Side-chain swaps in a minibinder against a bacterial sulfhydrylase

The target was bacterial O-acetylhomoserine sulfhydrylase / O-succinylhomoserine sulfhydrylase.

Target sequence: MTTQPSDDLLRRVLRQSKSFACVGVSPNPVRPSHYVARYLRLKGYRVVPVNPGQAGQQMFGATCVADLSEIAGGVDVVDIFRRPEAVPAIVEAALQMQPRPKVIWMQIGVEHPEAAAEAEAAGLIVIQNRCPKIEYQRLFGELRMGGFATGIISSKL

Starting minibinder: MSPEEIVSRLVEEMLQDAVRRIEKGMNAMEALFHAFETFAGLVLSALEEAERRGSPTVPFLEYLKKRAENAYITLDSLLEREEEAEAAAQ

Folding the sequences together gives this model.
Amino acid sequence: MTTQPSDDLLRRVLRQSKSFACVGVSPNPVRPSHYVARYLRLKGYRVVPVNPGQAGQQMFGATCVADLSEIAGGVDVVDIFRRPEAVPAIVEAALQMQPRPKVIWMQIGVEHPEAAAEAEAAGLIVIQNRCPKIEYQRLFGELRMGGFATGIISSKL
Amino acid sequence: MSPEEIVSRLVEEMLQDAVRRIEKGMNAMEALFHAFETFAGLVLSALEEAERRGSPTVPFLEYLKKRAENAYITLDSLLEREEEAEAAAQ
């Protein structure tokens, strides 16, 4: 049974983490796998873009690497934009990192309960089917500035 | 407010947000992704509160969340396929 992360857990992860490896970044600025990484960089996180097709390119203040094994010194969060079937290999690679990341974060549409259970058994925090950009905006007050009427939601739901 | 009224208001706000972003020069598809993410975020916040209160709206909010996620996934999958096709075209 998959348990949704609490807001307190999400706040803790976003406040304590300093670095994200963004696996599956796209060169297309329209796509979430690009603009989410850009957003995290703008919020002051170190972002390491990971995509073999973009390896060597300068993105978000860093050189894109082909895979997680190329990241010297590790990262706090491995942020996965790949299709769900790719998740087990990425989790395995994350578990081999030195130091290990503390968090596996799977983007909207990315879930893999078996790989999540493996990562959790190894002591990692796992977040599935969530966007770190929208969680940051939602939890730290930016979302209400996006033009939606929060009064409707708080009073009628 | 009825479920239909809630949905209508949320859709209107989402579309107005996307239109404002486009009018300020954002790419239309990027604006749409931002609008879907904002909608999903508002639904998630409402769901957290509804669960805390034991509200009967929880199944409705879970449905809305799923629909927003599916739209997001579908749009991004189309763009990913377009990128793969362009990379393969020589």

Every structure and outcome here was a computed prediction, and none was checked by experiment.

Round 1 made three swaps in the binder: I to A at position 6, T to M at position 38, and L to H at position 61. T38 grazed the target's L143, and the other two had no lasting contact. Predicted affinity fell sharply, and the variant could not be placed reliably on the target. Losing two hydrophobic side chains may have loosened the binder's own fold, but no single swap could be blamed.

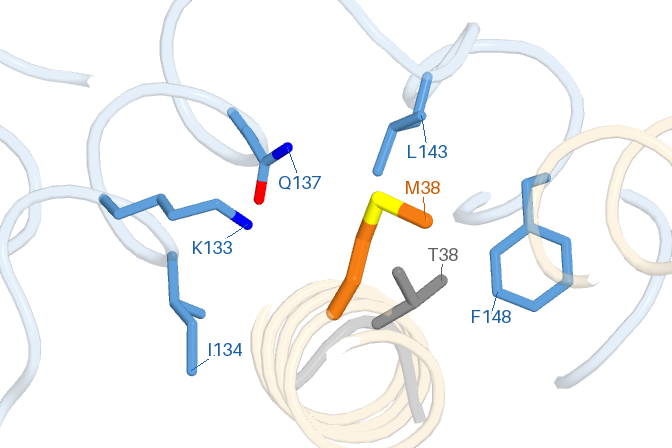
T to M at position 38 near target I134, L143 and F148, with the old side chain gray, the new one orange and target residues blue. Dashes in these pictures mark polar contacts in a single prediction; the discussion ignores those that don't recur across predictions.

Round 2, again from the starting design, changed R to L at position 9, H to I at position 34, and E to L at position 37. R9 had no regular partner. H34 and E37 both lay against the target's Y35 and held its K133, by a hydrogen bond and a salt bridge respectively. The set was predicted to be very damaging, and no dependable binding mode emerged. Plausibly, oily side chains left that lysine without polar partners.

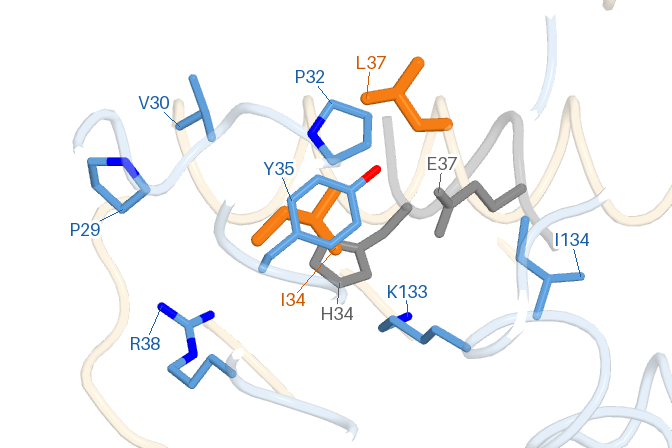
H to I at position 34 and E to L at position 37, with target Y35, K133 and I134.

Round 3 swapped L to Q at position 42, in the second helix, where the leucine rested on the target's F148. This variant was predicted to bind far better and became the baseline. The glutamine kept F148, reached the target's L143 and M145, and hydrogen-bonded to the backbone of R144. Binder F39 also settled against F148. The likely benefit was a broader hold on this target loop.

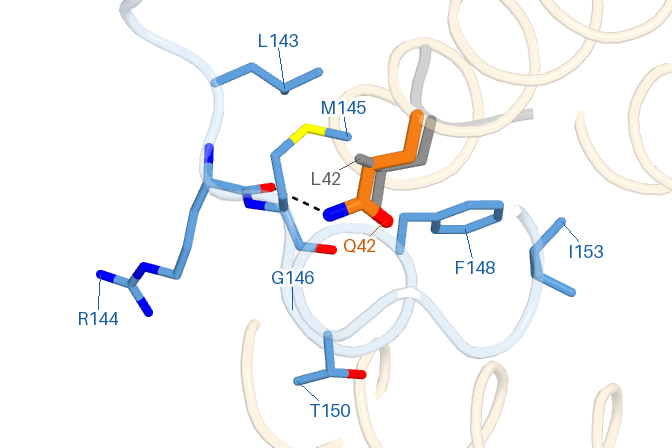
L to Q at position 42, with target L143, R144, M145 and F148.

In round 4, the swap was D to A at position 76, a third-helix residue that formed a salt bridge with the target's R31. Predicted affinity dropped steeply. Alanine hardly reached the arginine, and binder E83 traded its hydrogen bond to target S26 for one to N28. Since this swap came alone, it suggested that the charge pair helped position the whole helix.

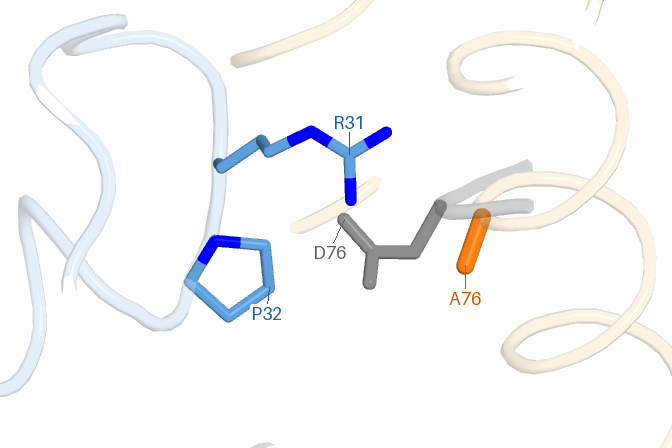
D to A at position 76, with target R31 and P32.

Round 5 tried L to D at position 44, where the leucine lay along the target's R130 and R138. The swap was predicted to be tolerated, with no real gain, and was not kept. The aspartate made a salt bridge with R130 but also sat near the target's negative E135, so attraction and repulsion may have cancelled.

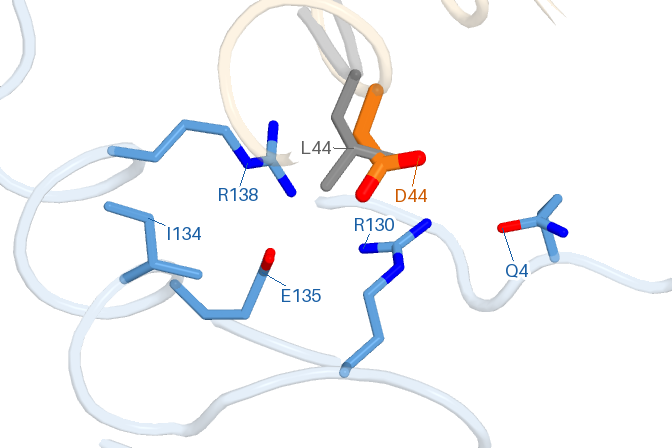
L to D at position 44, with target R130, E135 and R138.

Round 6 changed A to M at position 46, whose methyl group touched the target's F148. The variant was predicted to bind worse than the baseline. Methionine leaned on the target's I153 instead, and binder F39 and Q42 both lost F148. The longer side chain probably disturbed the fit around that ring.

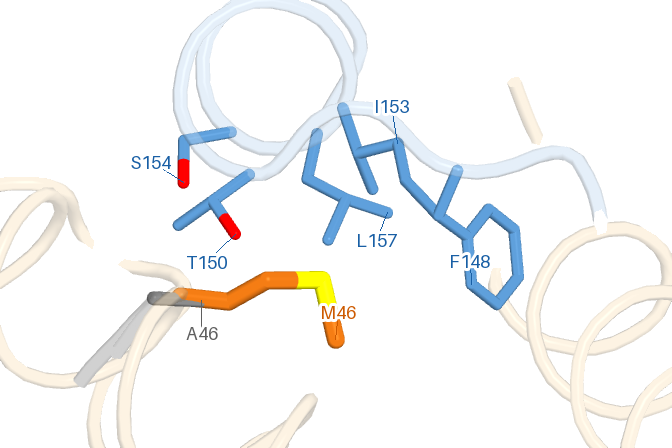
A to M at position 46, with target F148 and I153.

Round 7 combined T to M at position 57, D to L at position 76, and E to W at position 80. T57 touched the target's K156, while D76 and E80 paired with its R31 and R83. A large fall in predicted affinity followed, with no trustworthy placement of the binder. Losing the charge at 76 could have been enough, as round 4 suggested, though the other swaps may have contributed.

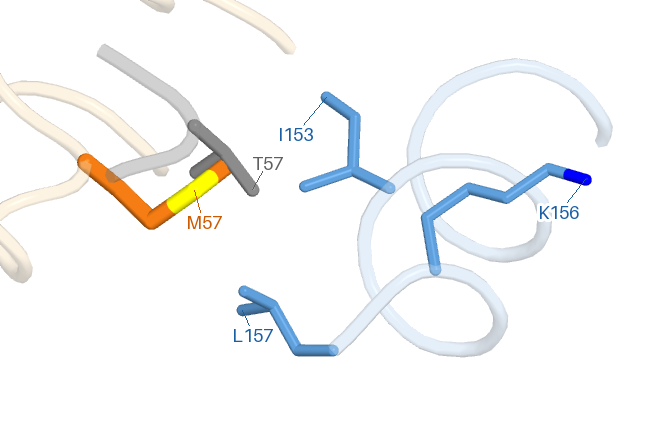
T to M at position 57, with target I153, K156 and L157.

Round 8 brought E to Q at position 13, F to D at position 33, and Q to R at position 42. On the target, E13 hydrogen-bonded to the backbone of G147, F33 covered V30, P32 and Y35, and Q42 held the loop around M145. Together the swaps were predicted to be severely damaging, and the complex was too uncertain to read. A charge facing the hydrophobic patch under F33 was one plausible cause.

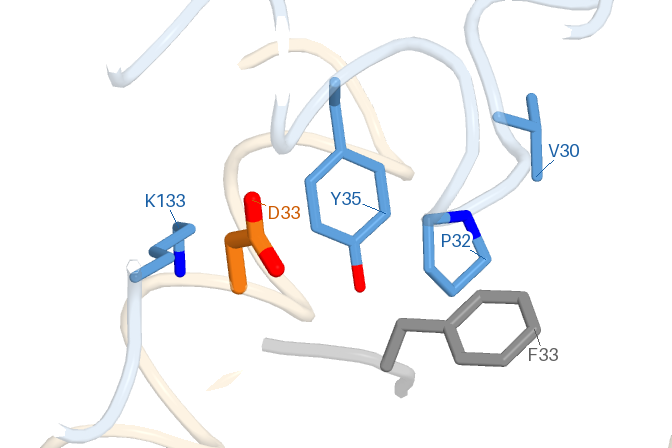
F to D at position 33, with the variant overlaid on the earlier pose beside target V30, P32 and Y35.

Round 9 swapped V to W at position 43, another neighbour of the target's F148. Predicted binding was much worse, and no convincing arrangement of the two proteins remained. Tryptophan was presumably too bulky for a space that suited valine.

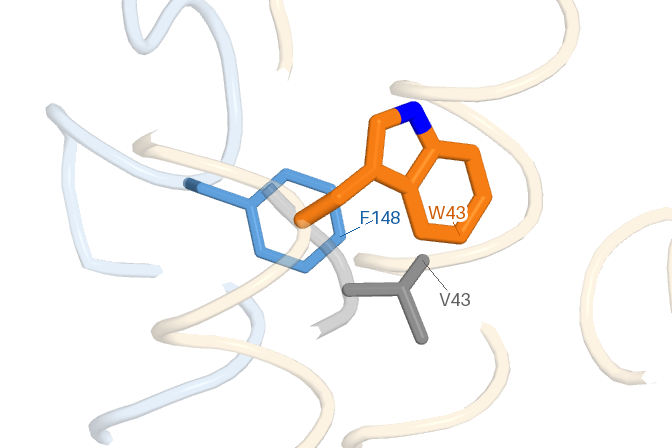
V to W at position 43, with the variant overlaid on the earlier pose beside target F148.

Round 10 made the swaps E to Q at position 13, E to S at position 48, and R to T at position 53. E13 bonded to the target's G147 backbone, E48 sat against its like-charged D7, and R53 brushed its S154 and L157. Predicted affinity rose, and all three joined Q42 in the baseline. Q13 kept the backbone bond, S48 hydrogen-bonded to D7, and T53 had no lasting contact, while binder F60 gained L157. Replacing a repulsion with a hydrogen bond was an appealing explanation, but no variant tested it alone.

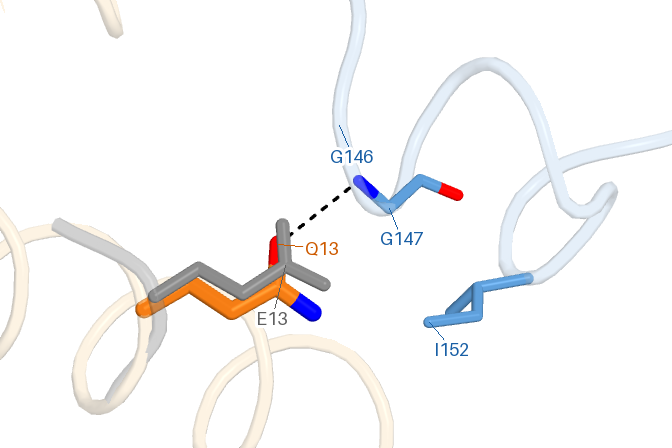
E to Q at position 13, with target G146, G147 and I152.

Round 11 changed G to F at position 41, where the second helix skimmed the target's I134, R138 and L143. This was predicted to be highly damaging. The ring touched target Q137, R138 and L143 through M145, yet binder H34 lost its bond to K133 and Q42 lost M145. The added bulk seemed to wedge the surfaces apart, so more contact at one spot cost the fit elsewhere.

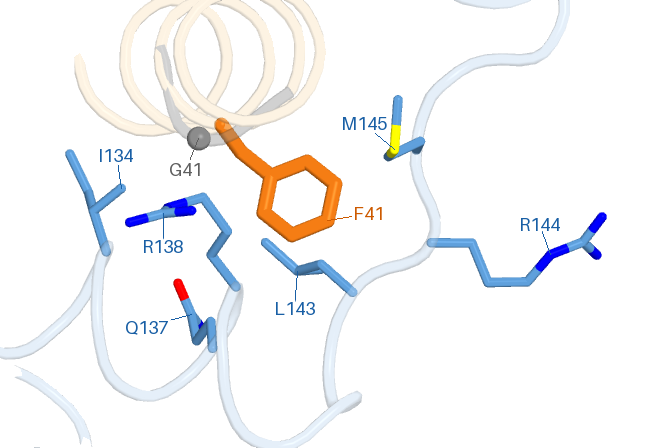
G to F at position 41, with target Q137, R138, L143 and M145.

Round 12 took F to I at position 33, E to L at position 37, and S to V at position 45. F33 covered the target's V30, P32 and Y35, E37 bonded to its Y35 and K133, and S45 touched its M145. The variant was predicted to bind far worse. The binder shifted, I33 no longer reached V30, L37 kept only nonpolar contacts, and V45 met target R138. Binder H34 also let go of K133. As in round 2, stranding that lysine was a possible cause.

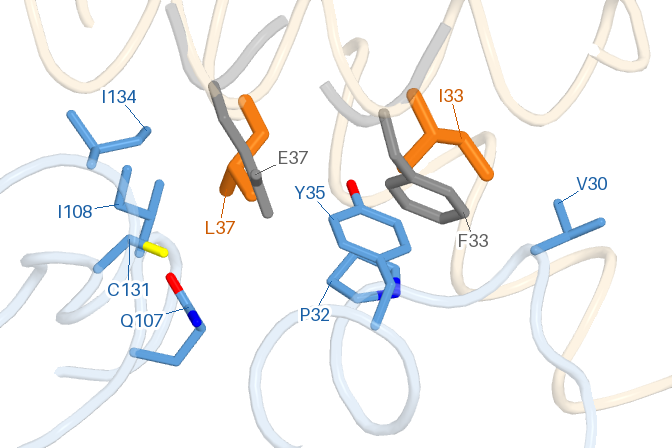
F to I at position 33 and E to L at position 37, with the old binder overlaid on the new pose near target P32, Y35 and I134.

Round 13 swapped E to K at position 30, Y to H at position 72, and E to D at position 83. On the target side, E30 touched V30, Y72 lay on P32 and I108, and E83 bonded to S26 and R31. Predicted affinity fell a long way. The binder moved, and none of the new residues held a steady contact. The smaller side chains at 72 and 83 may have lacked reach, but their effect could not be separated from the charge reversal at 30.

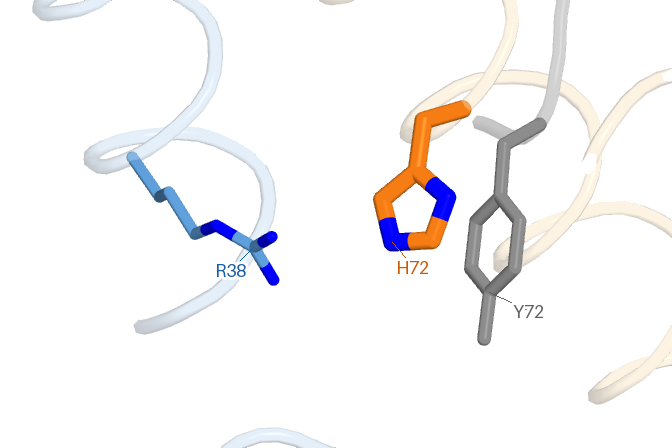
Y to H at position 72, with the old binder overlaid on the new pose near target R38.

Round 14 tried Q to F at position 42, where glutamine touched the target's L143, M145 and F148 and bonded to its R144 backbone. Predicted affinity was essentially unchanged, so glutamine stayed. The ring covered the same residues without the hydrogen bond and extended to target A149, T150 and I153. Wider packing apparently made up for the bond, suggesting that engaging this loop mattered more than how it was done.

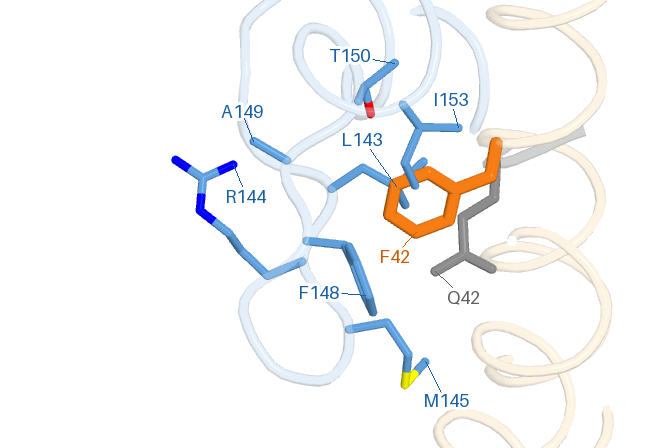
Q to F at position 42, with target L143, M145, F148 and I153.

Round 15 changed E to L at position 84, a salt-bridge partner of the target's R83. The swap was predicted to be tolerated, and the baseline stood. Leucine found no steady partner, and binder E80 also lost its bridge to R83, so those charge pairs probably contributed little.

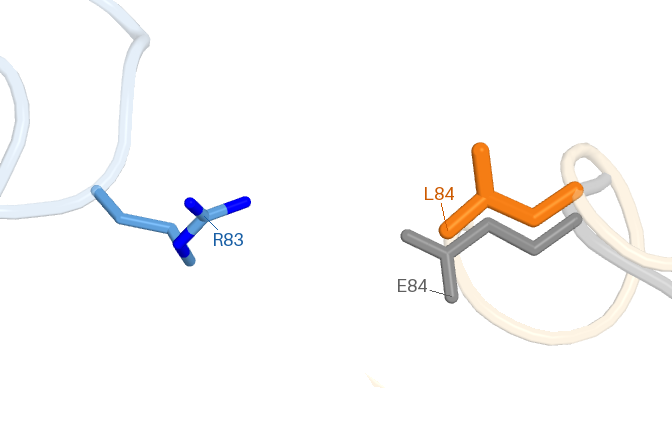
E to L at position 84, with target R83.

Round 16 combined I to L at position 6, A to R at position 46, and E to M at position 80. I6 touched the target's L157, A46 grazed its M145 and F148, and E80 lay on its R31 while pairing with R83. The variant was predicted to bind worse. L6 scarcely reached L157, R46 found no partner, and M80 touched both arginines without a salt bridge. Enlarging residue 46 may have hurt, as in round 6, though the contacts did not single out a cause.

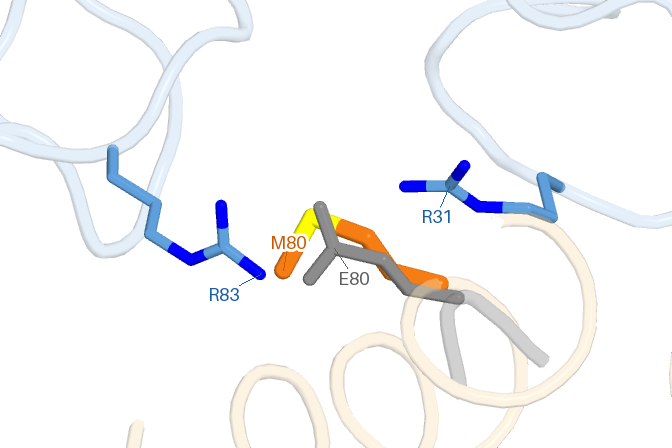
E to M at position 80, with target R31 and R83.

The best design overall was the baseline from round 10, carrying Q13, Q42, S48 and T53. It was predicted to bind far better than the start, with a confidently modelled interface.

Final sequence: MSPEEIVSRLVEQMLQDAVRRIEKGMNAMEALFHAFETFAGQVLSALSEAERTGSPTVPFLEYLKKRAENAYITLDSLLEREEEAEAAAQ

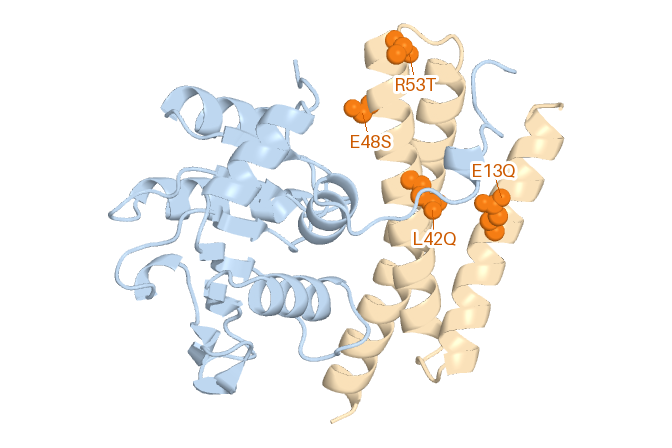
The final complex, with the target pale blue, the binder pale orange and the side chains that differ from the start as orange spheres.

What, then, did this target want? The predictions favored a binder with glutamine or phenylalanine at 42, spanning the target loop from L143 to F148, and aspartate at 76, paired with target R31. On the weaker evidence of combined swaps, they favored aromatic residues at 33 and 72 around target P32, polar H34 and E37 facing target Y35 and K133, and a small neutral hydrogen-bonding residue at 48 beside target D7. Binder positions 44 and 84 had some freedom. The predictions went against added bulk at 41, 43 and 46, and against nonpolar replacements for the polar partners at 34, 37 and 76.